Designing a nanobody against a bacterial DUF995 domain-containing protein

Target sequence: MIRKLFISNLLLLLAFGFTAAAQQRTVINSNYAKKKLLGRHMFSLQWISWKYFGRAYVRQKSGVLYLTGEQKGRGNDDYLKIDGVITEVNRYNFKFDGKVTTRVSHNNHGEPCVREGEMTFAITKRRKYWRLQQMQSPCGSETDYIDIYMRR

Starting nanobody, numbered sequentially along the chain: QVQLQESGGGLVQAGGSLRLSCTTSGRTDDVLVESWFRQAPGEEREFVGAIWVDTGFTDYADSVKGRFTISRDNAKNTFYLQMNSLKTEDTAVYYCAALVFDEDADDGLSDYWGQGTQVTVSS

Modelled complex:
């Protein structure tokens, strides 16, 4: 009886711990795109500024690509933030799972707007940036152009 | 390298209109933002307005909102400043500029400027 309970509890703990604790490795379908993604990037929401950009960073740890970044307005309280993981890297896009937060004084009554979950950033028209494909704001009628620029 | 050349400046009476043009040439594929600035005698150069090349989003200084409009013609690599309801305080040298993505720059950005064109608004 005790031995059966021990094995049952062990299997439950392993299944629960494995699904809850393990961060899945980023699927790399293009090593070229991965190389371009790693490191520091200019990061922008066109609503915030036309002349200065924020920064985003892609770092690899234990086979997972982590993406973090921020752009702050100057002379106002506007901001863009991104925080999460890149789940898949392809030649012309990458999949992201995490949070993107925007705050722009003339949008959403000046309140923060949050995108959370799975998102795609894609290169289109031979441009030198990945653009968020979920462009329609979840908090209003505006279109958000959120870009991560390629850099060495 | 990107080259910019303004045209369309001149003398106009207060309340009138004037249209400036800026033609861009060279490596224009990497131009992100096209903009207008102005400088009156004895003053610092001030921002007038800007347009994002790929989306058409615009931004304007408060002093010109509702009177000035930026547009562009992709086929001609030309962007414009339409100035309506002109005031004497709009008198300045107007400069066009381009903000360019530059992989070799520390910031990833380089600025290019035109030579300027005089706009004089008489009362």
């Amino acid at each position: 009886m005790i031995r059966k309970l021990f094995i049952s509890n062990l299997l439950l703990l392993l299944a629960f711990g494995f699904t809850a604790a393990a961060q899945q490795r980023t699927v790399i379908n293009s090593n070229y795109a991965k190389k371009k993604l790693l490191g520091r990037h200019m990061f922008s929401l066109q609503w915030i500024s036309w002349k200065y950009f924020g920064r985003a960073y892609v770092r690899q740890k234990s086979g997972v690509l982590y993406l973090t970044g921020e752009q702050k307005g100057r002379g106002n309280d506007d901001y863009l933030k991104i925080d999460g993981v890149i789940t898949e890297v392809n030649r012309y896009n990458f999949k992201f799972d995490g949070k993107v937060t925007t705050r722009v004084s003339h949008n959403n009554h000046g309140e923060p707007c949050v995108r959370e979950g799975e998102m795609t950033f894609a290169i289109t028209k031979r441009r030198k940036y990945w653009r968020l494909q979920q462009m329609q704001s979840p908090c209003g009628s505006e279109t958000d152009y959120i870009d991560i620029y390629m850099r060495r | 390298q990107v080259q910019l050349q303004e045209s369309g400046g001149g003398l106009v009476q207060a309340g009138g209109s004037l249209r400036l043009s800026c033609t861009t040439s060279g490596r224009t594929d990497d131009v992100l933002v096209e903009s207008w600035f102005r400088q009156a005698p004895g003053e610092e150069r001030e921002f007038v307005g800007a347009i994002w090349v790929d989306t058409g989003f615009t931004d304007y200084a408060d002093s010109v909102k509702g009177r000035f409009t930026i547009s562009r013609d992709n086929a001609k690599n030309t962007f414009y400043l339409q100035m309506n309801s002109l005031k004497t305080e709009d008198t300045a040298v107007y400069y066009c500029a381009a903000l360019v993505f530059d992989e070799d720059a520390d910031d990833g950005l380089s600025d290019y400027w035109g030579q300027g064109t005089q706009v004089t608004v008489s009362s």

All structures and binding effects here are predictions, not measurements, and may be mistaken.

1. The starting nanobody is the first baseline. In its CDR3, E103 forms salt bridges with target K128 and R152, and D104 pairs with R152. What do E103Y and D104E do together? The mutant ranks about level, so the baseline stays. Y103 only grazes target R152, and E104 finds no lasting partner, which suggests that these salt bridges are dispensable.

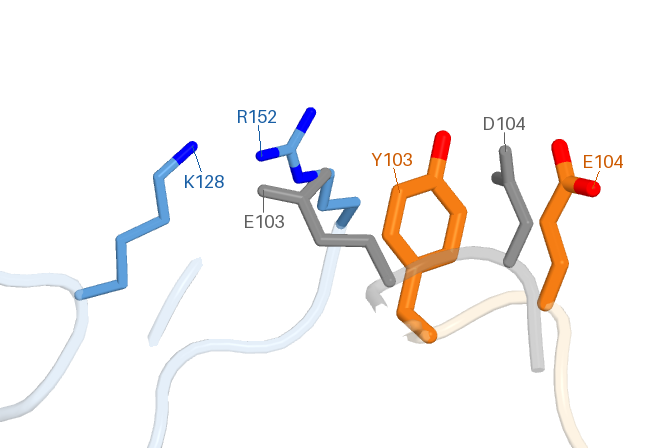
Swaps E103Y and D104E beside target K128 and R152, with old side chains gray, new ones orange and target residues blue. These views use one predicted model apiece and draw its polar contacts as dashes; the text follows the consensus of the predictions, so the two can differ.

2. In CDR2, W52 rests against target Q46, W50 and F53; D54 hydrogen-bonds to target Q46 and Y129 and pairs with R131; and T55 contacts target Q46 and Y145. L99 in CDR3 brushes target W50, K51 and F53. How do W52S, D54L, T55L and L99I fare? They rank lower and are dropped. The mutant cannot be placed reliably on the target. Losing a large ring along with the polar groups facing target Q46 is a plausible cause, though no swap is isolated.

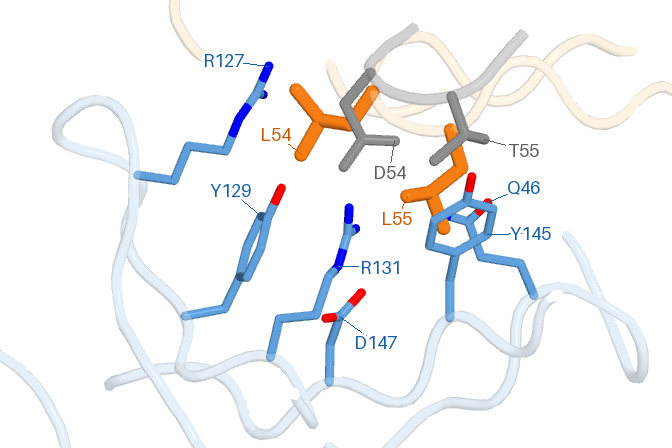
T55L and D54L overlaid on the baseline pose, near target Q46, Y129, R131 and Y145.

3. Binder D54 and T55 each hydrogen-bond to target Q46, while A105 and S110 in CDR3 have no regular partner. What follows from D54E, T55S, A105S and S110T? This mutant ranks far lower, and its binding geometry is uncertain. The acid and hydroxyl groups survive in CDR2, so the exact reach of aspartate or the methyl group of threonine may matter.

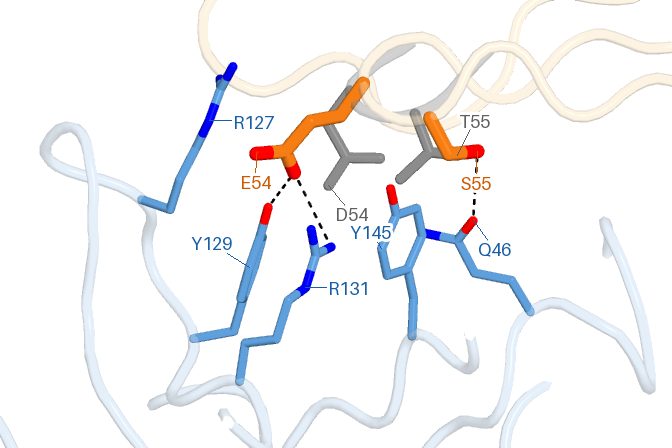
D54E and T55S with target Q46, Y129, R131 and Y145.

4. Binder W52 lies against target Q46, W50 and F53. In CDR3, F101 meets target M42, K128 and Y149, while D107 and G108 skim M42. Where do W52S, F101M, D107G and G108L leave the design? It ranks far lower, with no dependable placement. Removing aromatic surface from both loops probably hurts, although moving a glycine could also reshape CDR3.

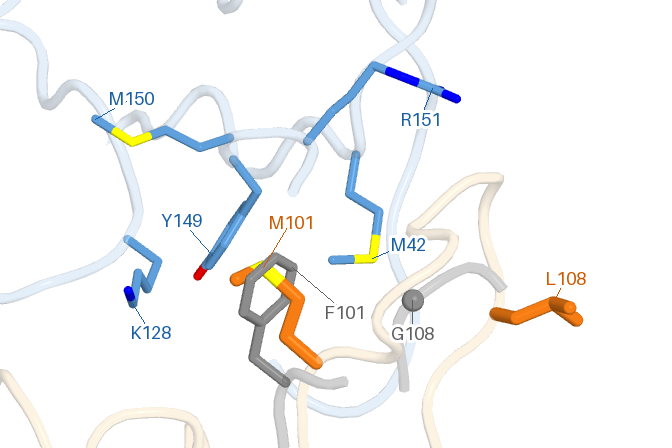
F101M and G108L with target M42, K128 and Y149.

5. Binder D104 forms a salt bridge with target R152. What does D104E do alone? The ranking is essentially unchanged, and the swap is not kept. The longer E104 makes no persistent contact with the target, again implying that this charge pair adds little, as is common for salt bridges that compete with water.

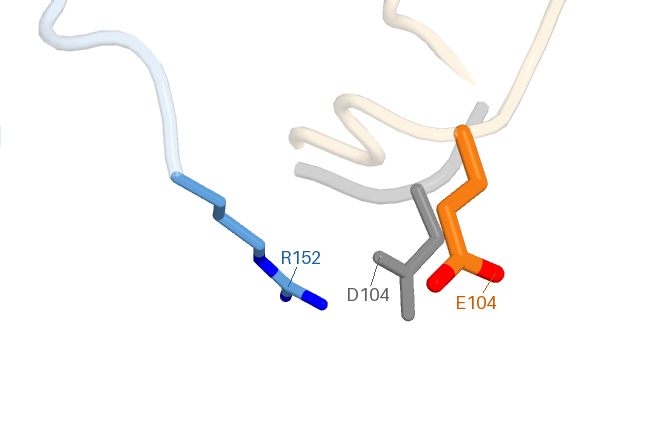
D104E beside target R152.

6. F57 in CDR2 leans on target Q46, W47 and Y145, whereas binder A105 has no stable contact. How does a mutant with F57S and A105E compare? It roughly ties with the baseline, which remains in place. S57 just reaches target Q46 and Y145, and E105 stays unengaged. An aromatic ring seems optional at binder position 57.

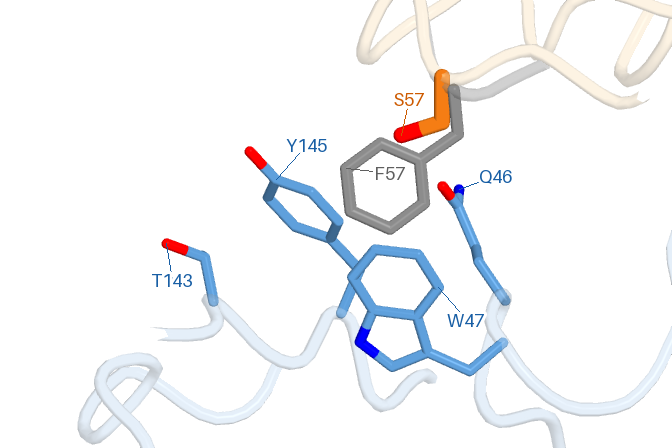
F57S with target Q46, W47, T143 and Y145.

7. F101 in CDR3 sits against target M42, K128 and Y149. What happens with F101I? The mutant ranks higher and becomes the baseline. I101 keeps target K128 and Y149 but gives up M42. Elsewhere, binder E103 now packs against target K128, and binder D54 is no longer close to the like-charged target D147. The gain may come from these small adjustments around the interface, since isoleucine itself finds no new partner.

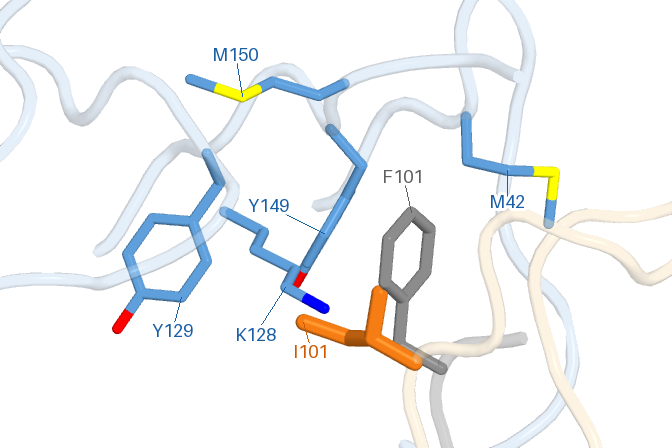
F101I among target M42, K128, Y149 and M150.

8. L32 in CDR1 nestles against target F53 and Y149. What is the effect of L32Y? The design ranks far lower, so leucine stays. No trustworthy arrangement of the complex emerges. The likely problem is shape: a rigid ring tipped with a hydroxyl may not fit where leucine meets these target aromatics.

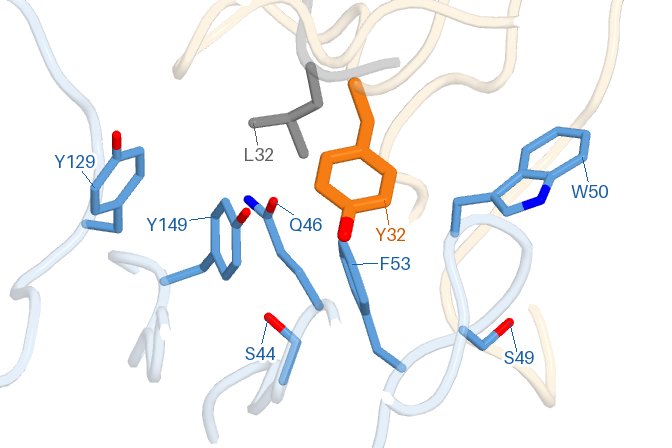
L32Y with target S44, Q46, W50, F53 and Y149.

9. V33 in CDR1 touches target W50, and binder I101 contacts target K128 and Y149. How do V33A and I101Y rank? Far lower than the baseline. A33 hardly reaches target W50, though binder S35 and L99 now lean on it. Y101 lies against target M42, F53 and Y149 and hydrogen-bonds to the M150 backbone. Meanwhile, binder T55, F57 and E103 lose their packing against target Q46, Y145 and K128, respectively. Those losses and the smaller side chain at 33 may outweigh the new bond, but the swaps cannot be judged separately.

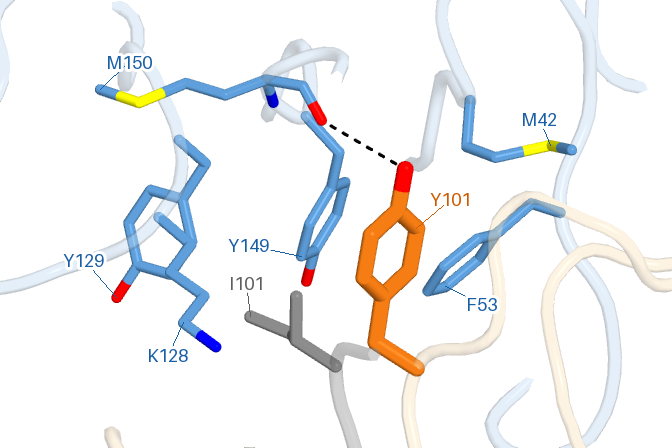
I101Y with target M42, F53, Y149 and M150.

10. Binder W52 covers target Q46, W50 and F53, while T55 bonds to target Q46 and fits against Y145. What comes of W52R and T55N? The pair ranks far lower and yields no reliable complex. Arginine brings a charge to a largely aromatic patch, and asparagine lacks threonine's branched shape. Either could be responsible.

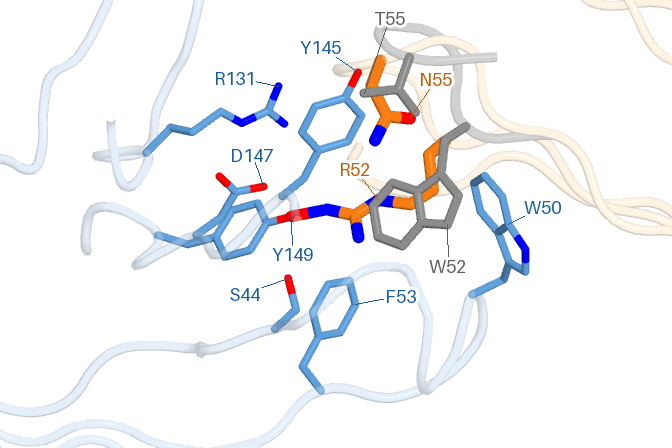
W52R and T55N with target W50, F53, R131 and Y145.

11. D30 in CDR1 lies alongside target K128 and forms a salt bridge with it. Does D30F change the ranking? Yes, the mutant ranks far lower, and its position on the target is unresolved. A bulky nonpolar ring probably suits this basic neighborhood less well than a small acid does, or it may disturb the loop.

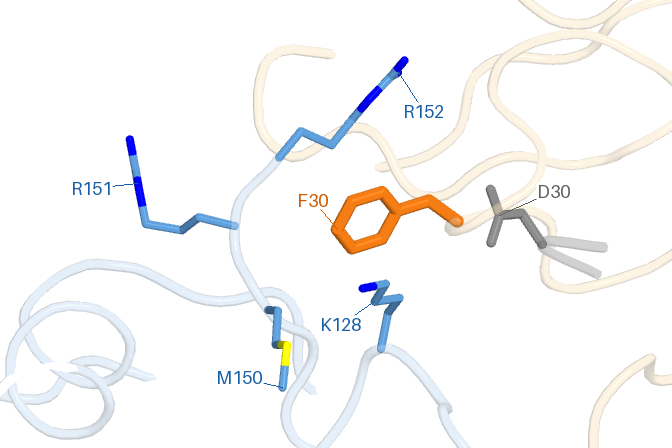
D30F near target K128, M150, R151 and R152.

12. Binder F57 contacts target Q46, W47 and Y145, and binder E103 rests on target K128. What do F57I and E103Y bring? This mutant ranks higher, and both swaps enter the baseline. I57 retains target W47 and Y145. Y103 lies along target R151 and R152 and makes a backbone hydrogen bond to R152. A tyrosine ring can pack well against long arginine side chains, which may explain the gain. However, E103Y brought no improvement when paired with D104E, so its value may depend on the accompanying swaps.

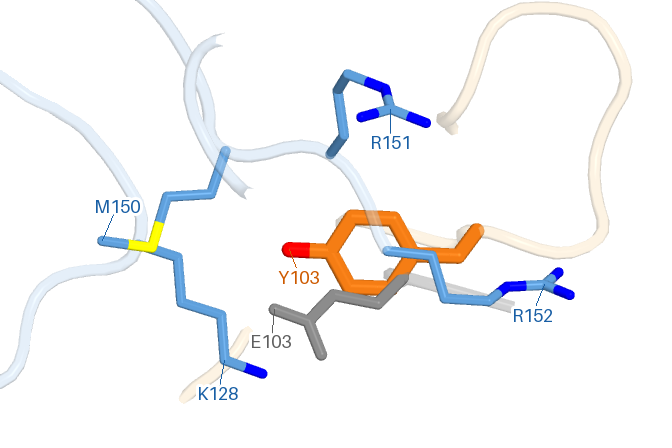
E103Y with target K128, M150, R151 and R152.

13. Binder L32 meets target F53 and Y149, and L99 in CDR3 now presses on target K51. How does the design respond to L32F and L99E? It ranks far lower, without a credible bound arrangement. As with L32Y, a ring may crowd the target aromatics. Glutamate could in principle pair with target K51, but it also removes nonpolar surface and may share the blame.

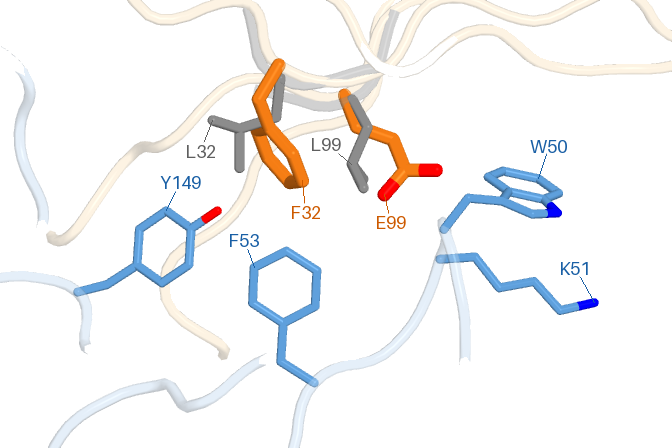
L32F and L99E overlaid on the baseline pose, with target W50, K51, F53 and Y149.

14. Binder D30 pairs with target K128, and D59 in CDR2 touches and hydrogen-bonds to target W50. Binder Y103 lines target R151 and R152, and D104 pairs with the latter. What results from D30R, D59L, Y103L and D104S? The combination ranks far lower, and its contacts cannot be read with confidence. Stripping acids and adding arginine likely sets up repulsion from the target's basic residues, while the loss of the tyrosine ring could add to the cost.

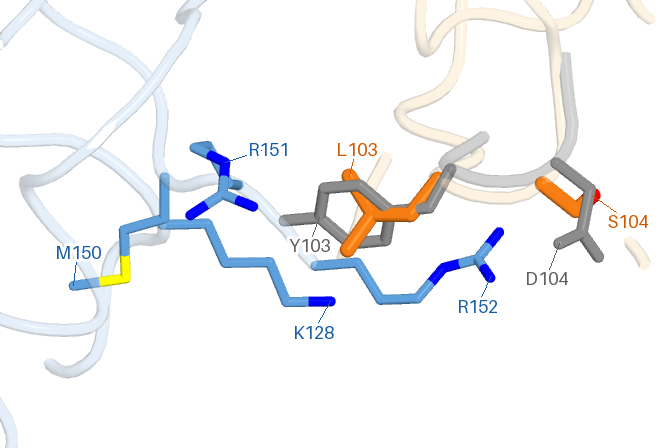
Y103L and D104S overlaid on the baseline pose, with target K128, M150, R151 and R152.

15. In CDR3, I101 contacts target K128 and Y149, D107 and G108 brush target M42, and S110 has no consistent partner. Where do I101Y, D107N, G108L and S110T place the mutant? It ranks higher, and all four swaps pass into the baseline. Y101 packs against target M42, K128 and Y149 and hydrogen-bonds to the M150 backbone, while N107, L108 and T110 make no lasting target contact. Binder Y103 gains a hydrogen bond to target K36 and packing against M150, and binder D104 gains a backbone hydrogen bond to target R152. In exchange, binder D30 loses its salt bridge and L32 parts from target F53. Tyrosine's ring and hydroxyl plausibly help, but I101Y ranked far lower alongside V33A, so keeping V33 or reshaping CDR3 through the other swaps may be necessary.

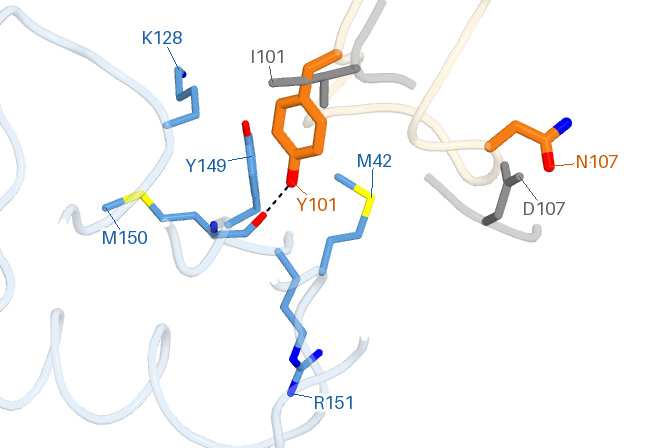
I101Y and D107N with target M42, K128, Y149 and M150.

16. Binder T55 hydrogen-bonds to target Q46 and fits against Q46 and Y145, while binder I57 touches target W47 and Y145. What happens with T55N and I57F? The mutant ranks far lower, and no convincing placement is found. Earlier baselines accommodate phenylalanine at 57, so suspicion falls on T55N, though this pair cannot establish that.

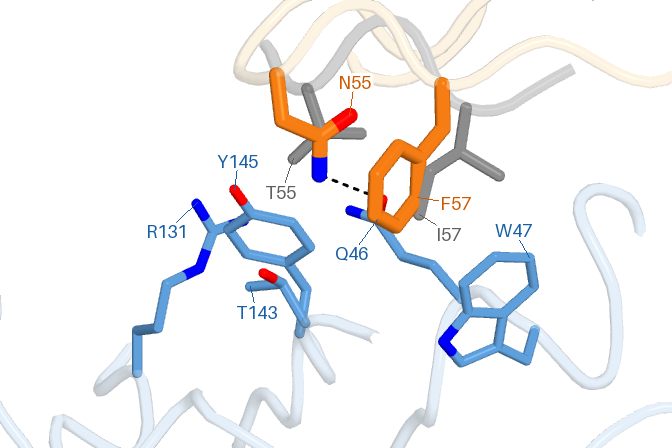
I57F and T55N with target Q46, W47, R131 and Y145.

17. Binder L32 rests on target Y149, V33 on target W50, and I57 on target W47 and Y145; Y101 engages target M42, K128, Y149 and M150. How do L32F, V33L, I57W and Y101I fare together? They rank far lower, leaving the bound geometry in doubt. Three side chains grow and may crowd the interface, and position 101 loses its hydroxyl. The result fits the other mutants with a ring at 32 without singling that swap out.

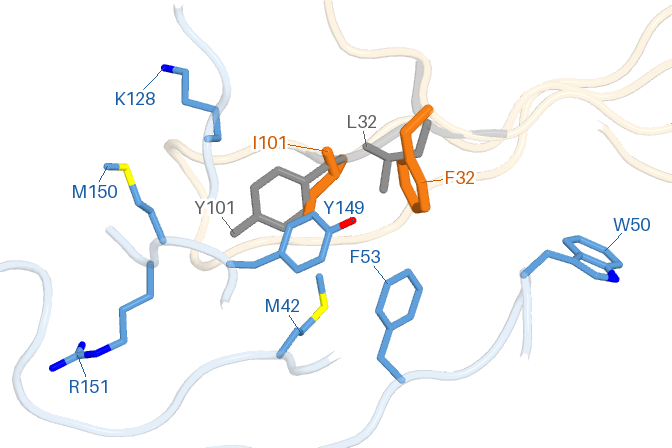
Y101I and L32F overlaid on the baseline pose, with target M42, F53, K128, Y149 and M150.

18. T55 in CDR2 both hydrogen-bonds to target Q46 and packs against it, as well as touching target Y145. What does T55N do by itself? It ranks far lower, so threonine stays. N55 keeps the hydrogen bond and the contact with target Y145 but no longer packs against Q46. Binder D29 gains a backbone hydrogen bond to target R127, and binder L32 regains target F53. Threonine's compact branched shape seems to matter, although such modest contact changes do not fully explain so large a drop.

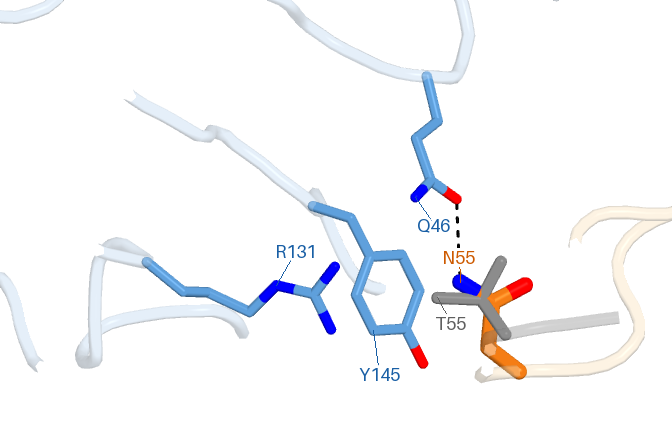
T55N with target Q46, R131 and Y145.

The best design overall is mutant 15, which ranks far higher than the starting nanobody and has a confidently predicted interface. Relative to the start, it carries F57I, F101Y, E103Y, D107N, G108L and S110T.

Its sequence is: QVQLQESGGGLVQAGGSLRLSCTTSGRTDDVLVESWFRQAPGEEREFVGAIWVDTGITDYADSVKGRFTISRDNAKNTFYLQMNSLKTEDTAVYYCAALVYDYDADNLLTDYWGQGTQVTVSS

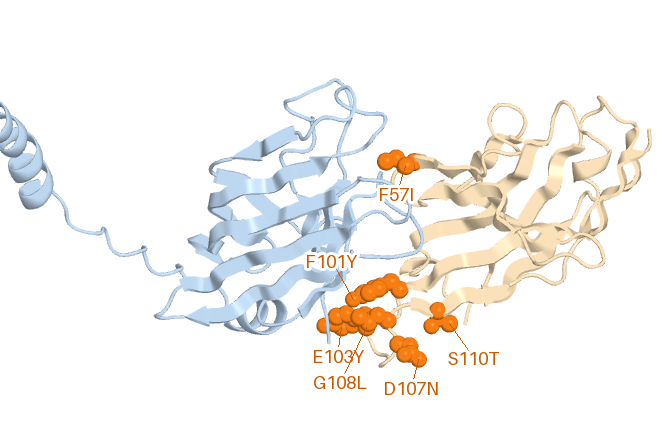
The whole final complex, with the target pale blue, the binder pale orange and side chains that differ from the start as orange spheres.

The predictions favor a binder that surrounds target W50 with mostly nonpolar side chains, supplied here by V33, A50, W52, D59 and framework F37 and F47. Binder W52 and L109 also cover target F53. None of these positions is swapped alone, so their importance is inferred from contacts and combined swaps. Around target Q46, Y129, R131 and Y145, the favored pattern is a short acid at binder position 54 and threonine at 55. Position 57 is more tolerant, with isoleucine sufficient against target W47 and Y145.

In CDR3, the predictions favor tyrosines at 101 and 103 in the context of the final loop. Together they pack against target M42, K128 and the stretch from Y149 to R152 while hydrogen-bonding to its backbone, and Y103 also reaches target K36. Isoleucine serves at 101 in earlier baselines, and the original salt bridges from 103 and 104 appear replaceable.

The clearest swaps to avoid are L32Y, D30F and T55N, each of which ranks far lower alone. Combined swaps also argue, less directly, against phenylalanine at 32, resizing V33, replacing W52 or D54, and placing a positive charge opposite target K128.